# Side-chain replacements in a minibinder against a STAS domain-containing protein

The target is a STAS domain-containing protein: MAVEIKNSTLKFIDLVTVEDAEAIFNKLLEKKKIKIDMSQCKHIHTAILQLLMVFTPEIIKLPEDKDLKKWIIKE

The starting minibinder is: GEERISIKEFLEILRKKAEEFKEKVKDDPELAADVDAYLRVVLLVLKNNPGITVPKKNVAIMAELIDKGEFSPP

A model of the two together, with the target as the first chain:
Amino acid sequence: MAVEIKNSTLKFIDLVTVEDAEAIFNKLLEKKKIKIDMSQCKHIHTAILQLLMVFTPEIIKLPEDKDLKKWIIKE
Amino acid sequence: GEERISIKEFLEILRKKAEEFKEKVKDDPELAADVDAYLRVVLLVLKNNPGITVPKKNVAIMAELIDKGEFSPP
């Protein structure tokens, strides 16, 4: 619901919370490179940010919300 | 930024900081629940033990967020 999985792309939509963490984690473990699309993302829990910091996947589209964008780019 | 540490070391540092923060906020059940949720994800990754490394600078970024109690920032 909050995460849409298409092939090698994880799309974050609206609110991405700890309920999404296991699915995101399992996808990031795949051998192929996984890309993140945050264009429709409004919020993520810090546990999700940690997954991004651990796996450092390519973020192909940044969130439109300026506060969230600053938070993501701060890494 | 090219210096890296093991995922285990990375997560152990952050787990310890989150546990410390949780003790300080045990009387705030909503915030304590957010910390618990964060810790469950830490344990998920540690149990899997994927054997990867993490940029060392990312420890400081995450540690700052934990120290400030920013488990669900804007």

Every structure and binding outcome here is a computed prediction, and nothing comes from an experiment.

## Mutant 1: I7->V, L11->Y, V45->M, P74->S

Binder I7, L11 and V45 rest against target V54, Q50 and F25 respectively, while terminal P74 only grazes the target. The mutant scores far below the starting design. M45 reaches across target F25, Q50, L51 and V54, but the other replaced positions hold no lasting contact. Loosening the first helix may outweigh the methionine's gains, though no single replacement can be blamed.

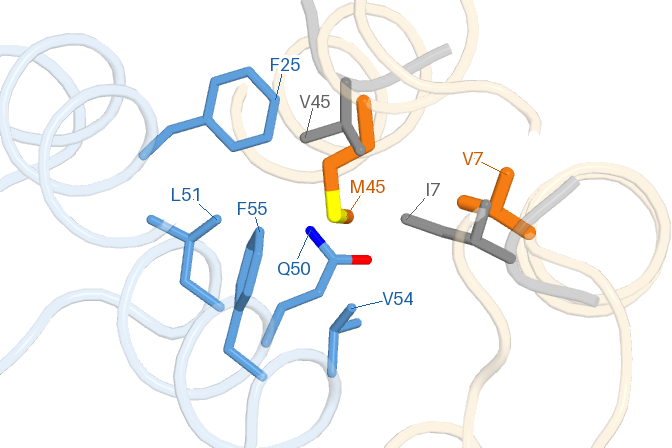
V45->M and I7->V, with old side chains in gray, new ones in orange, and target F25, Q50, L51, V54 and F55 in blue. These views use one predicted model apiece and draw its polar contacts as dashes; the text goes by what most predictions agree on, which may be fewer bonds.

## Mutant 2: Y38->F, E70->D

Y38, in the binder's second helix, lies against target T46, A47 and Q50 and hydrogen-bonds to Q50. Binder E70 bonds to target T46 through its backbone. Predicted binding is essentially unchanged, so the starting design stays. F38 keeps the same neighbors and bonds to Q50 through its backbone, and D70 keeps the T46 bond, suggesting that the tyrosine hydroxyl is dispensable.

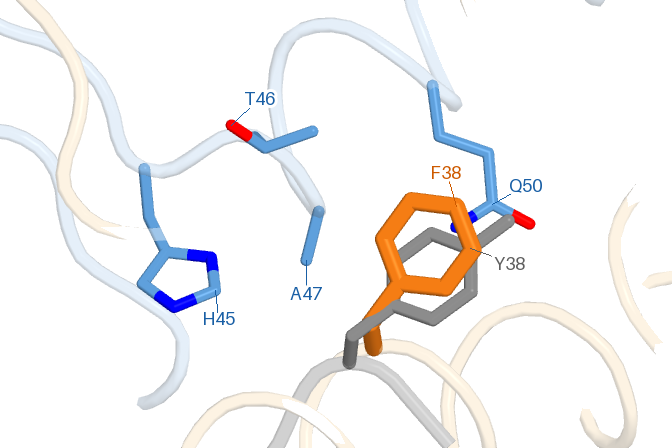
Y38->F beside target H45, T46, A47 and Q50.

## Mutant 3: I52->W, F71->L

Both positions are in binder loops: I52 touches target F55, and the F71 backbone bonds to target H45 and T46. The pair is expected to reduce affinity sharply. Both new residues keep those partners, and W52 adds a bond to the backbone of target V54. However, binder P55 leaves target T56 and binder P73 loses its bond to target H43, so the loops may be accommodating the replacements at their neighbors' expense.

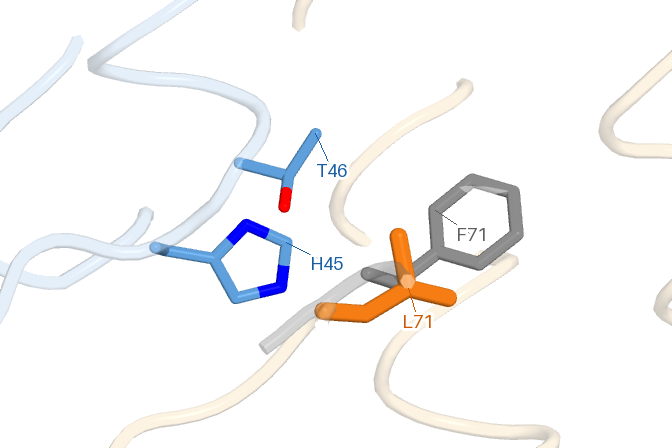
F71->L next to target H45 and T46.

## Mutant 4: V41->W, F71->H

V41, in the binder's second helix, nestles among target V18, A21, A47 and L51, while binder F71 makes backbone bonds to target H45 and T46. This mutant badly underperforms the starting design in silico, and no reliable bound arrangement emerges. Tryptophan is plausibly too large for the valine's hydrophobic niche, although the histidine could also contribute.

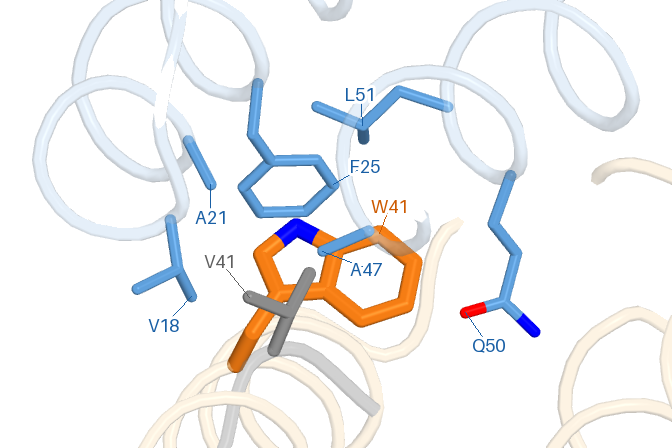
V41->W among target V18, A21, F25, A47, Q50 and L51.

## Mutant 5: E3->K, Y38->F

Binder E3 has no stable target contact, and Y38 sits against target T46, A47 and Q50. The mutant scores above the starting design and becomes the best design so far. F38 preserves the ring packing, binder D34 gains a hydrogen bond to target H45, and the binder's V42 backbone gains one to target Q50.

K3 makes no steady contact either. Since Y38->F gives no gain alongside E70->D, the accompanying replacement seems to matter, perhaps here through overall charge.

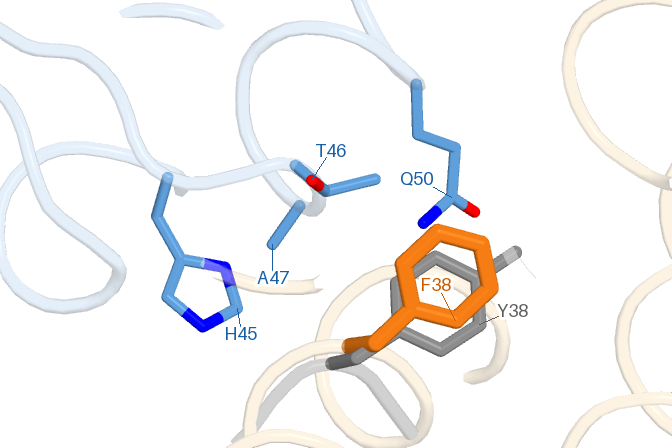
Y38->F with target H45, T46, A47 and Q50 around it.

## Mutant 6: V35->I, V45->I, S72->G, P74->Q

In the binder's second helix, V35 has no lasting target contact and V45 touches target F25. In its tail, S72 bonds to target H43 and P74 now touches target D67. Together the replacements are predicted to boost binding, and all four are carried forward.

I35 stays out of contact, while I45 spans target F25 and L51. G72 and Q74 form backbone-to-backbone hydrogen bonds with target T46 and I44 respectively, and Q74 also bonds to target H43 and T46. Adding glycine and removing proline probably frees the tail to lie along this target segment, though the credit cannot be divided.

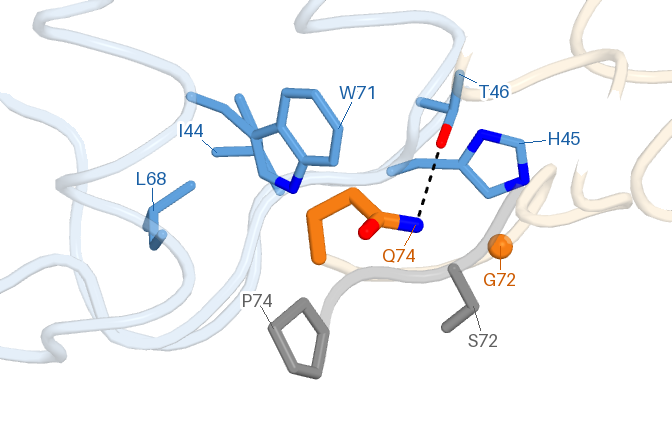
P74->Q and S72->G near target I44, H45 and T46, with the old binder superimposed on the new pose.

## Mutant 7: N49->A, K56->L

Neither binder N49, in a loop, nor K56, in the third helix, consistently touches the target. The mutant scores level with the best design so far and is not kept. A49 and L56 also stay clear, so their nonpolar surface presumably has nothing on the target to bury against.

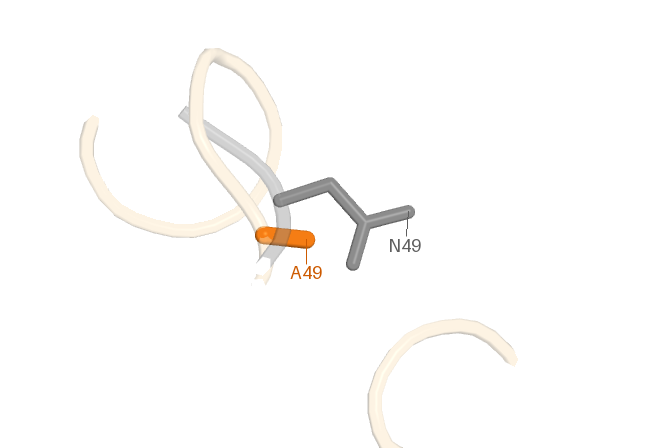
N49->A, with no target residue near enough to show.

## Mutant 8: V42->A, G72->P

Binder V42 only brushes target Q50, whereas G72 pairs its backbone with that of target T46. These replacements are predicted to diminish binding greatly. A42 still brushes Q50, but P72 loses the glycine's hydrogen bonds. Proline has no backbone NH to donate and restricts the chain's shape, making it the likelier cause.

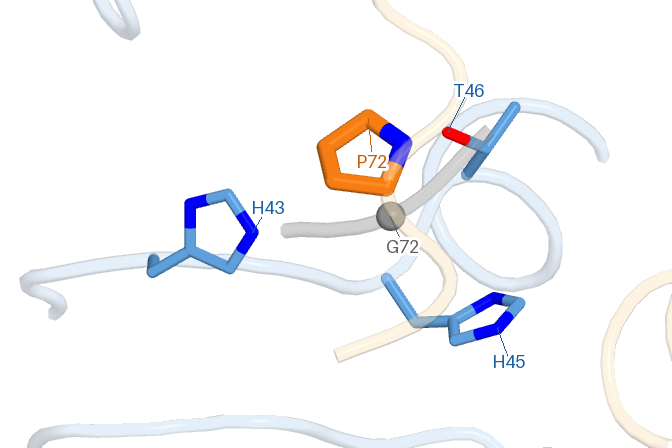
G72->P alongside target H43, H45 and T46.

## Mutant 9: D34->Q, K57->R

D34, in the binder's second helix, hydrogen-bonds to target H45, and K57, in its third, bonds to the backbone of target E75. The mutant scores below the best design so far. R57 keeps the lysine's contacts, but Q34 hardly meets H45, and binder G72 loses its bonds to target T46. A short, negatively charged aspartate may suit the histidine better than a longer, neutral amide.

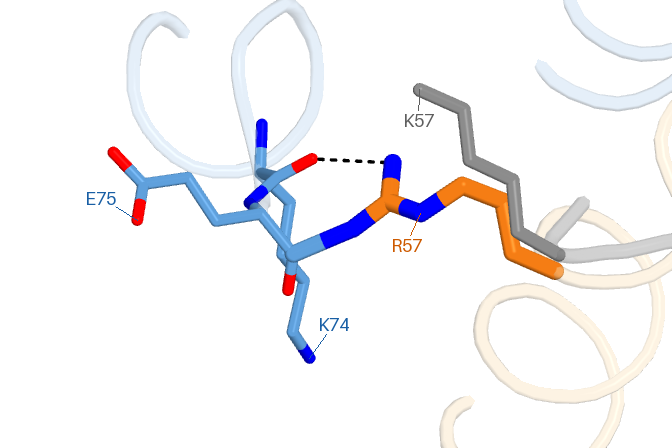
K57->R beside target K74 and E75.

## Mutant 10: I52->V, V54->W, E64->Y, F71->S

Binder I52 and V54 both cover target V54, with I52 also reaching target F55. Binder E64 leans on target W71, and the binder's F71 backbone bonds to target H45. In silico, the combination underperforms by a wide margin. Its placement on the target is too uncertain to read contacts from. Shrinking one residue and enlarging another over the same hydrophobic patch may spoil the fit.

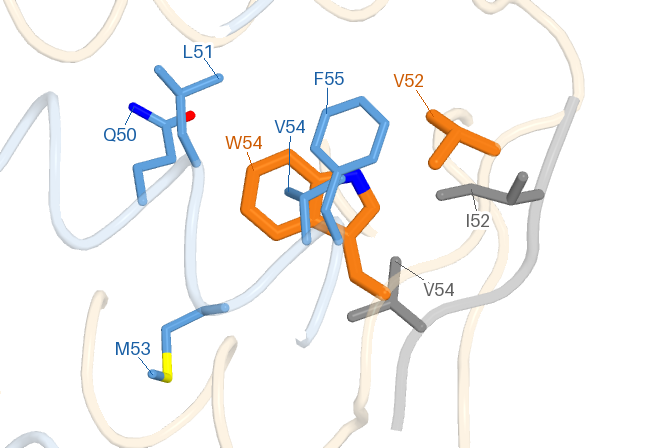
Binder V54->W and I52->V, overlaid on the earlier design's pose, near target M53, V54 and F55.

## Mutant 11: F38->Q, P55->S, N58->F, L65->I

Binder F38 contacts target T46 and Q50, and P55 meets target T56. In the binder's third helix, N58 bonds to the backbone of target M53 and L65 touches target W71. This set is expected to reduce affinity substantially.

Q38 finds new hydrogen bonds to target T46 and A47, but S55 disengages, F58 trades the M53 bond for packing, and I65 shifts to target T46. The new contacts apparently cannot repay the combined loss of the original packing and the asparagine's bond.

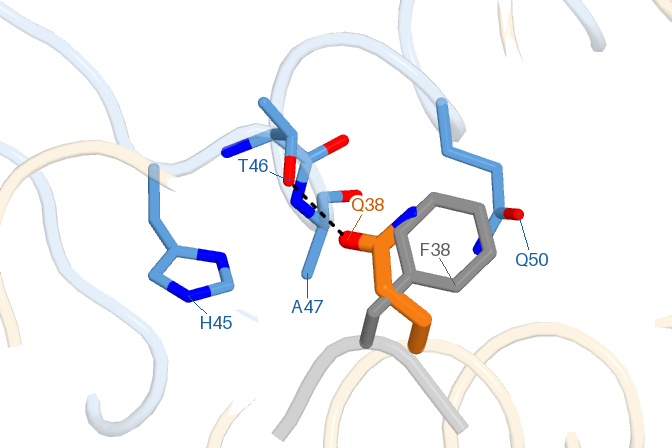
F38->Q facing target H45, T46, A47 and Q50.

## Mutant 12: N58->R, E70->Q

Binder N58 packs against and hydrogen-bonds to target M53, while the binder's E70 backbone bonds to target T46. The mutant scores far below the best design so far. Both new residues retain these interactions, so local contacts do not explain the drop. Elsewhere, binder P50 leaves target L29 and F55, which may reflect a shifted fit.

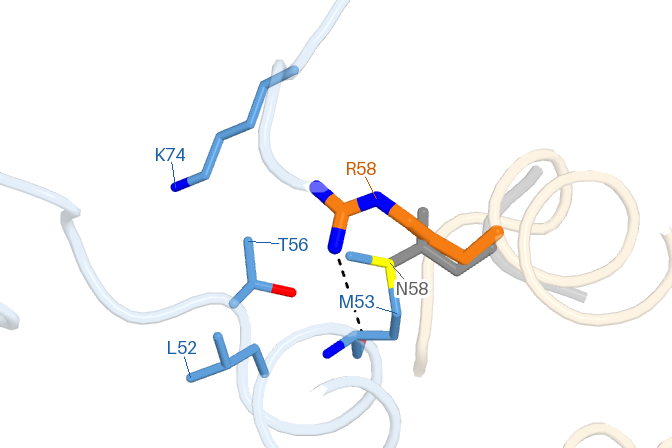
N58->R near target L52, M53, T56 and K74.

## Mutant 13: I52->V, Q74->Y

Binder I52 covers target V54 and F55. At the tail's end, Q74 bonds to target T46 through its side chain and to target H43 and I44 through its backbone. The pair is predicted to diminish binding severely.

V52 scarcely reaches target V54 and misses F55. Y74 keeps the backbone bonds, but both it and binder G72 lose their bonds to T46. Poorer hydrophobic coverage and a looser tail could each contribute.

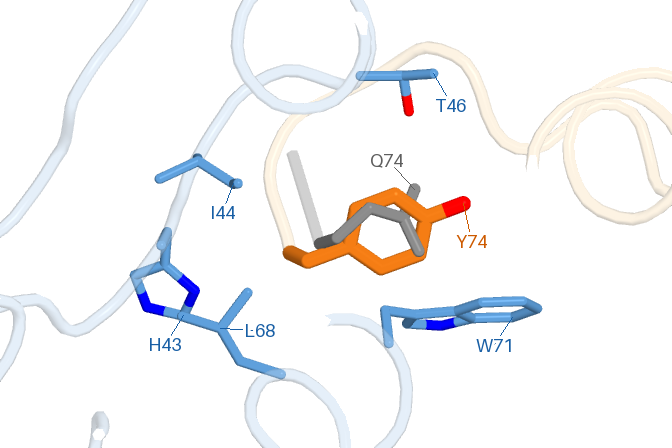
Q74->Y with target H43, I44, T46, L68 and W71.

## Mutant 14: V42->Q, P50->I, V54->W, M62->W

Binder V42 skims target Q50, P50 touches target L29 and F55, and binder V54 meets target V54. M62, in the binder's third helix, lies across target L49, Q50 and M53. The mutant heavily underperforms the best design so far in silico.

Q42 bonds to target Q50, W54 bonds to the backbone of target M53, and W62 keeps the methionine's partners. Yet I50 loses target L29, and binder I52, P55 and N58 each lose an interaction. The bulky tryptophans may be prying their neighbors away.

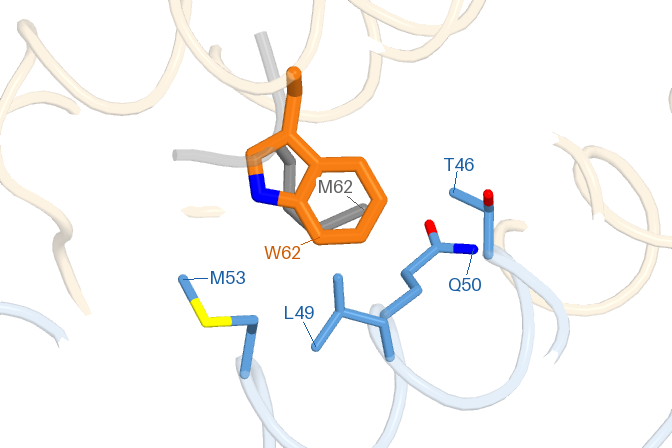
M62->W against target T46, L49, Q50 and M53.

## Mutant 15: V42->T, M62->W, L65->Y, G72->H

Binder V42 lightly touches target Q50, and M62 covers target L49, Q50 and M53. Binder L65 meets target W71, while G72 bonds to target T46. This mutant scores far below the best design so far, with no trustworthy model of the complex. Enlarging three interface residues at once could cause crowding, but there are no contacts to confirm it.

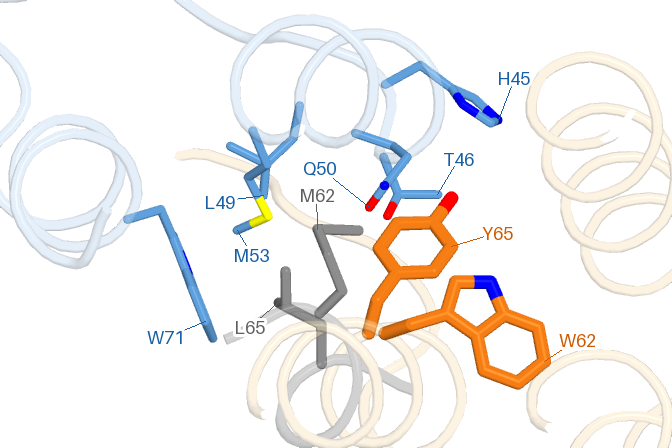
M62->W and L65->Y near target T46, L49, Q50, M53 and W71.

## Mutant 16: I7->V, V59->L

I7, in the binder's first helix, touches target V54, while V59, in its third, has no persistent target contact. The pair is expected to enhance affinity, and both replacements are kept.

V7 still reaches target V54, L59 stays off the interface, and binder L11 regains target Q50, although a few contacts elsewhere disappear. Better packing within the binder is possible, but the contacts offer no clear explanation. The result also suggests that I7->V alone does not account for mutant 1.

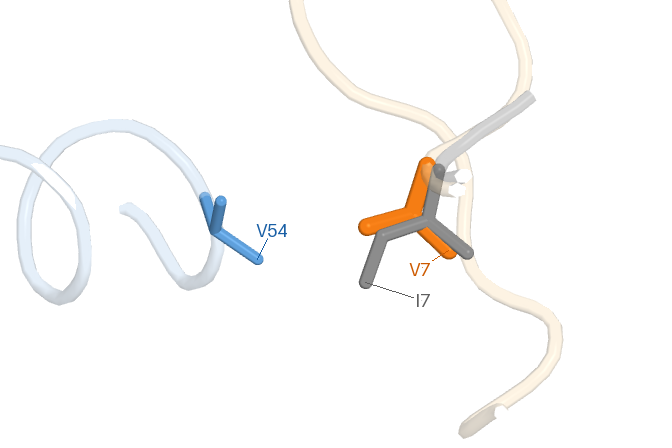
I7->V next to target V54.

## What the predictions favor against this target

Mutant 16 is the best design overall and scores far above the start. It carries E3->K, I7->V, V35->I, Y38->F, V45->I, V59->L, S72->G and P74->Q.

Its sequence is: GEKRISVKEFLEILRKKAEEFKEKVKDDPELAADIDAFLRVVLLILKNNPGITVPKKNLAIMAELIDKGEFGPQ

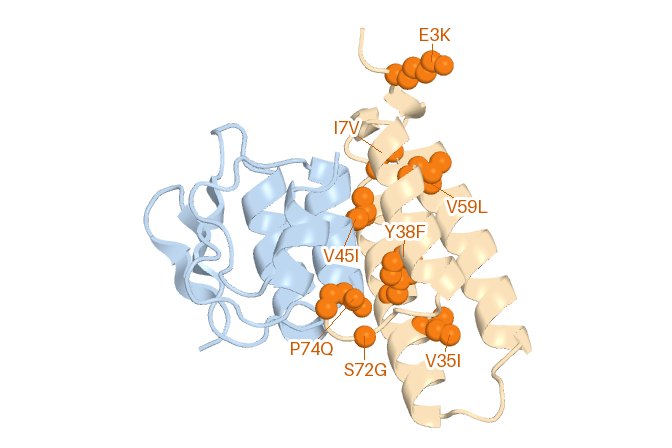
The final complex, with the target in pale blue, the binder in pale orange and side chains that differ from the start as orange spheres.

The predictions favor closely fitted hydrophobic side chains over the target's helices. On the binder's second helix, that means an aromatic ring at 38 against target T46 and Q50, a compact valine at 41 against target A47 and L51, and aliphatic residues at 44 and 45 over target F25. Binder V7, F10, I52 and V54 surround target V54, with isoleucine at 52 long enough to reach target F55. On the third helix, I61, M62 and L65 together cover target L49, M53 and W71.

Around this core, the models favor specific polar partners: binder D34 for target H45, N58 for the backbone of target M53, and E64 in a salt bridge with target K74. The tail follows target H43 to T46 largely through backbone hydrogen bonds, with glycine favored at 72 and glutamine at 74.

The predictions disfavor mutants with tryptophan at binder 41, 52, 54 or 62, valine at 52, or proline at 72. Each appears only alongside other replacements, so these warnings are inferences. A new contact is a poor guide by itself, because several mutants gain one while their neighbors let go and predicted binding falls.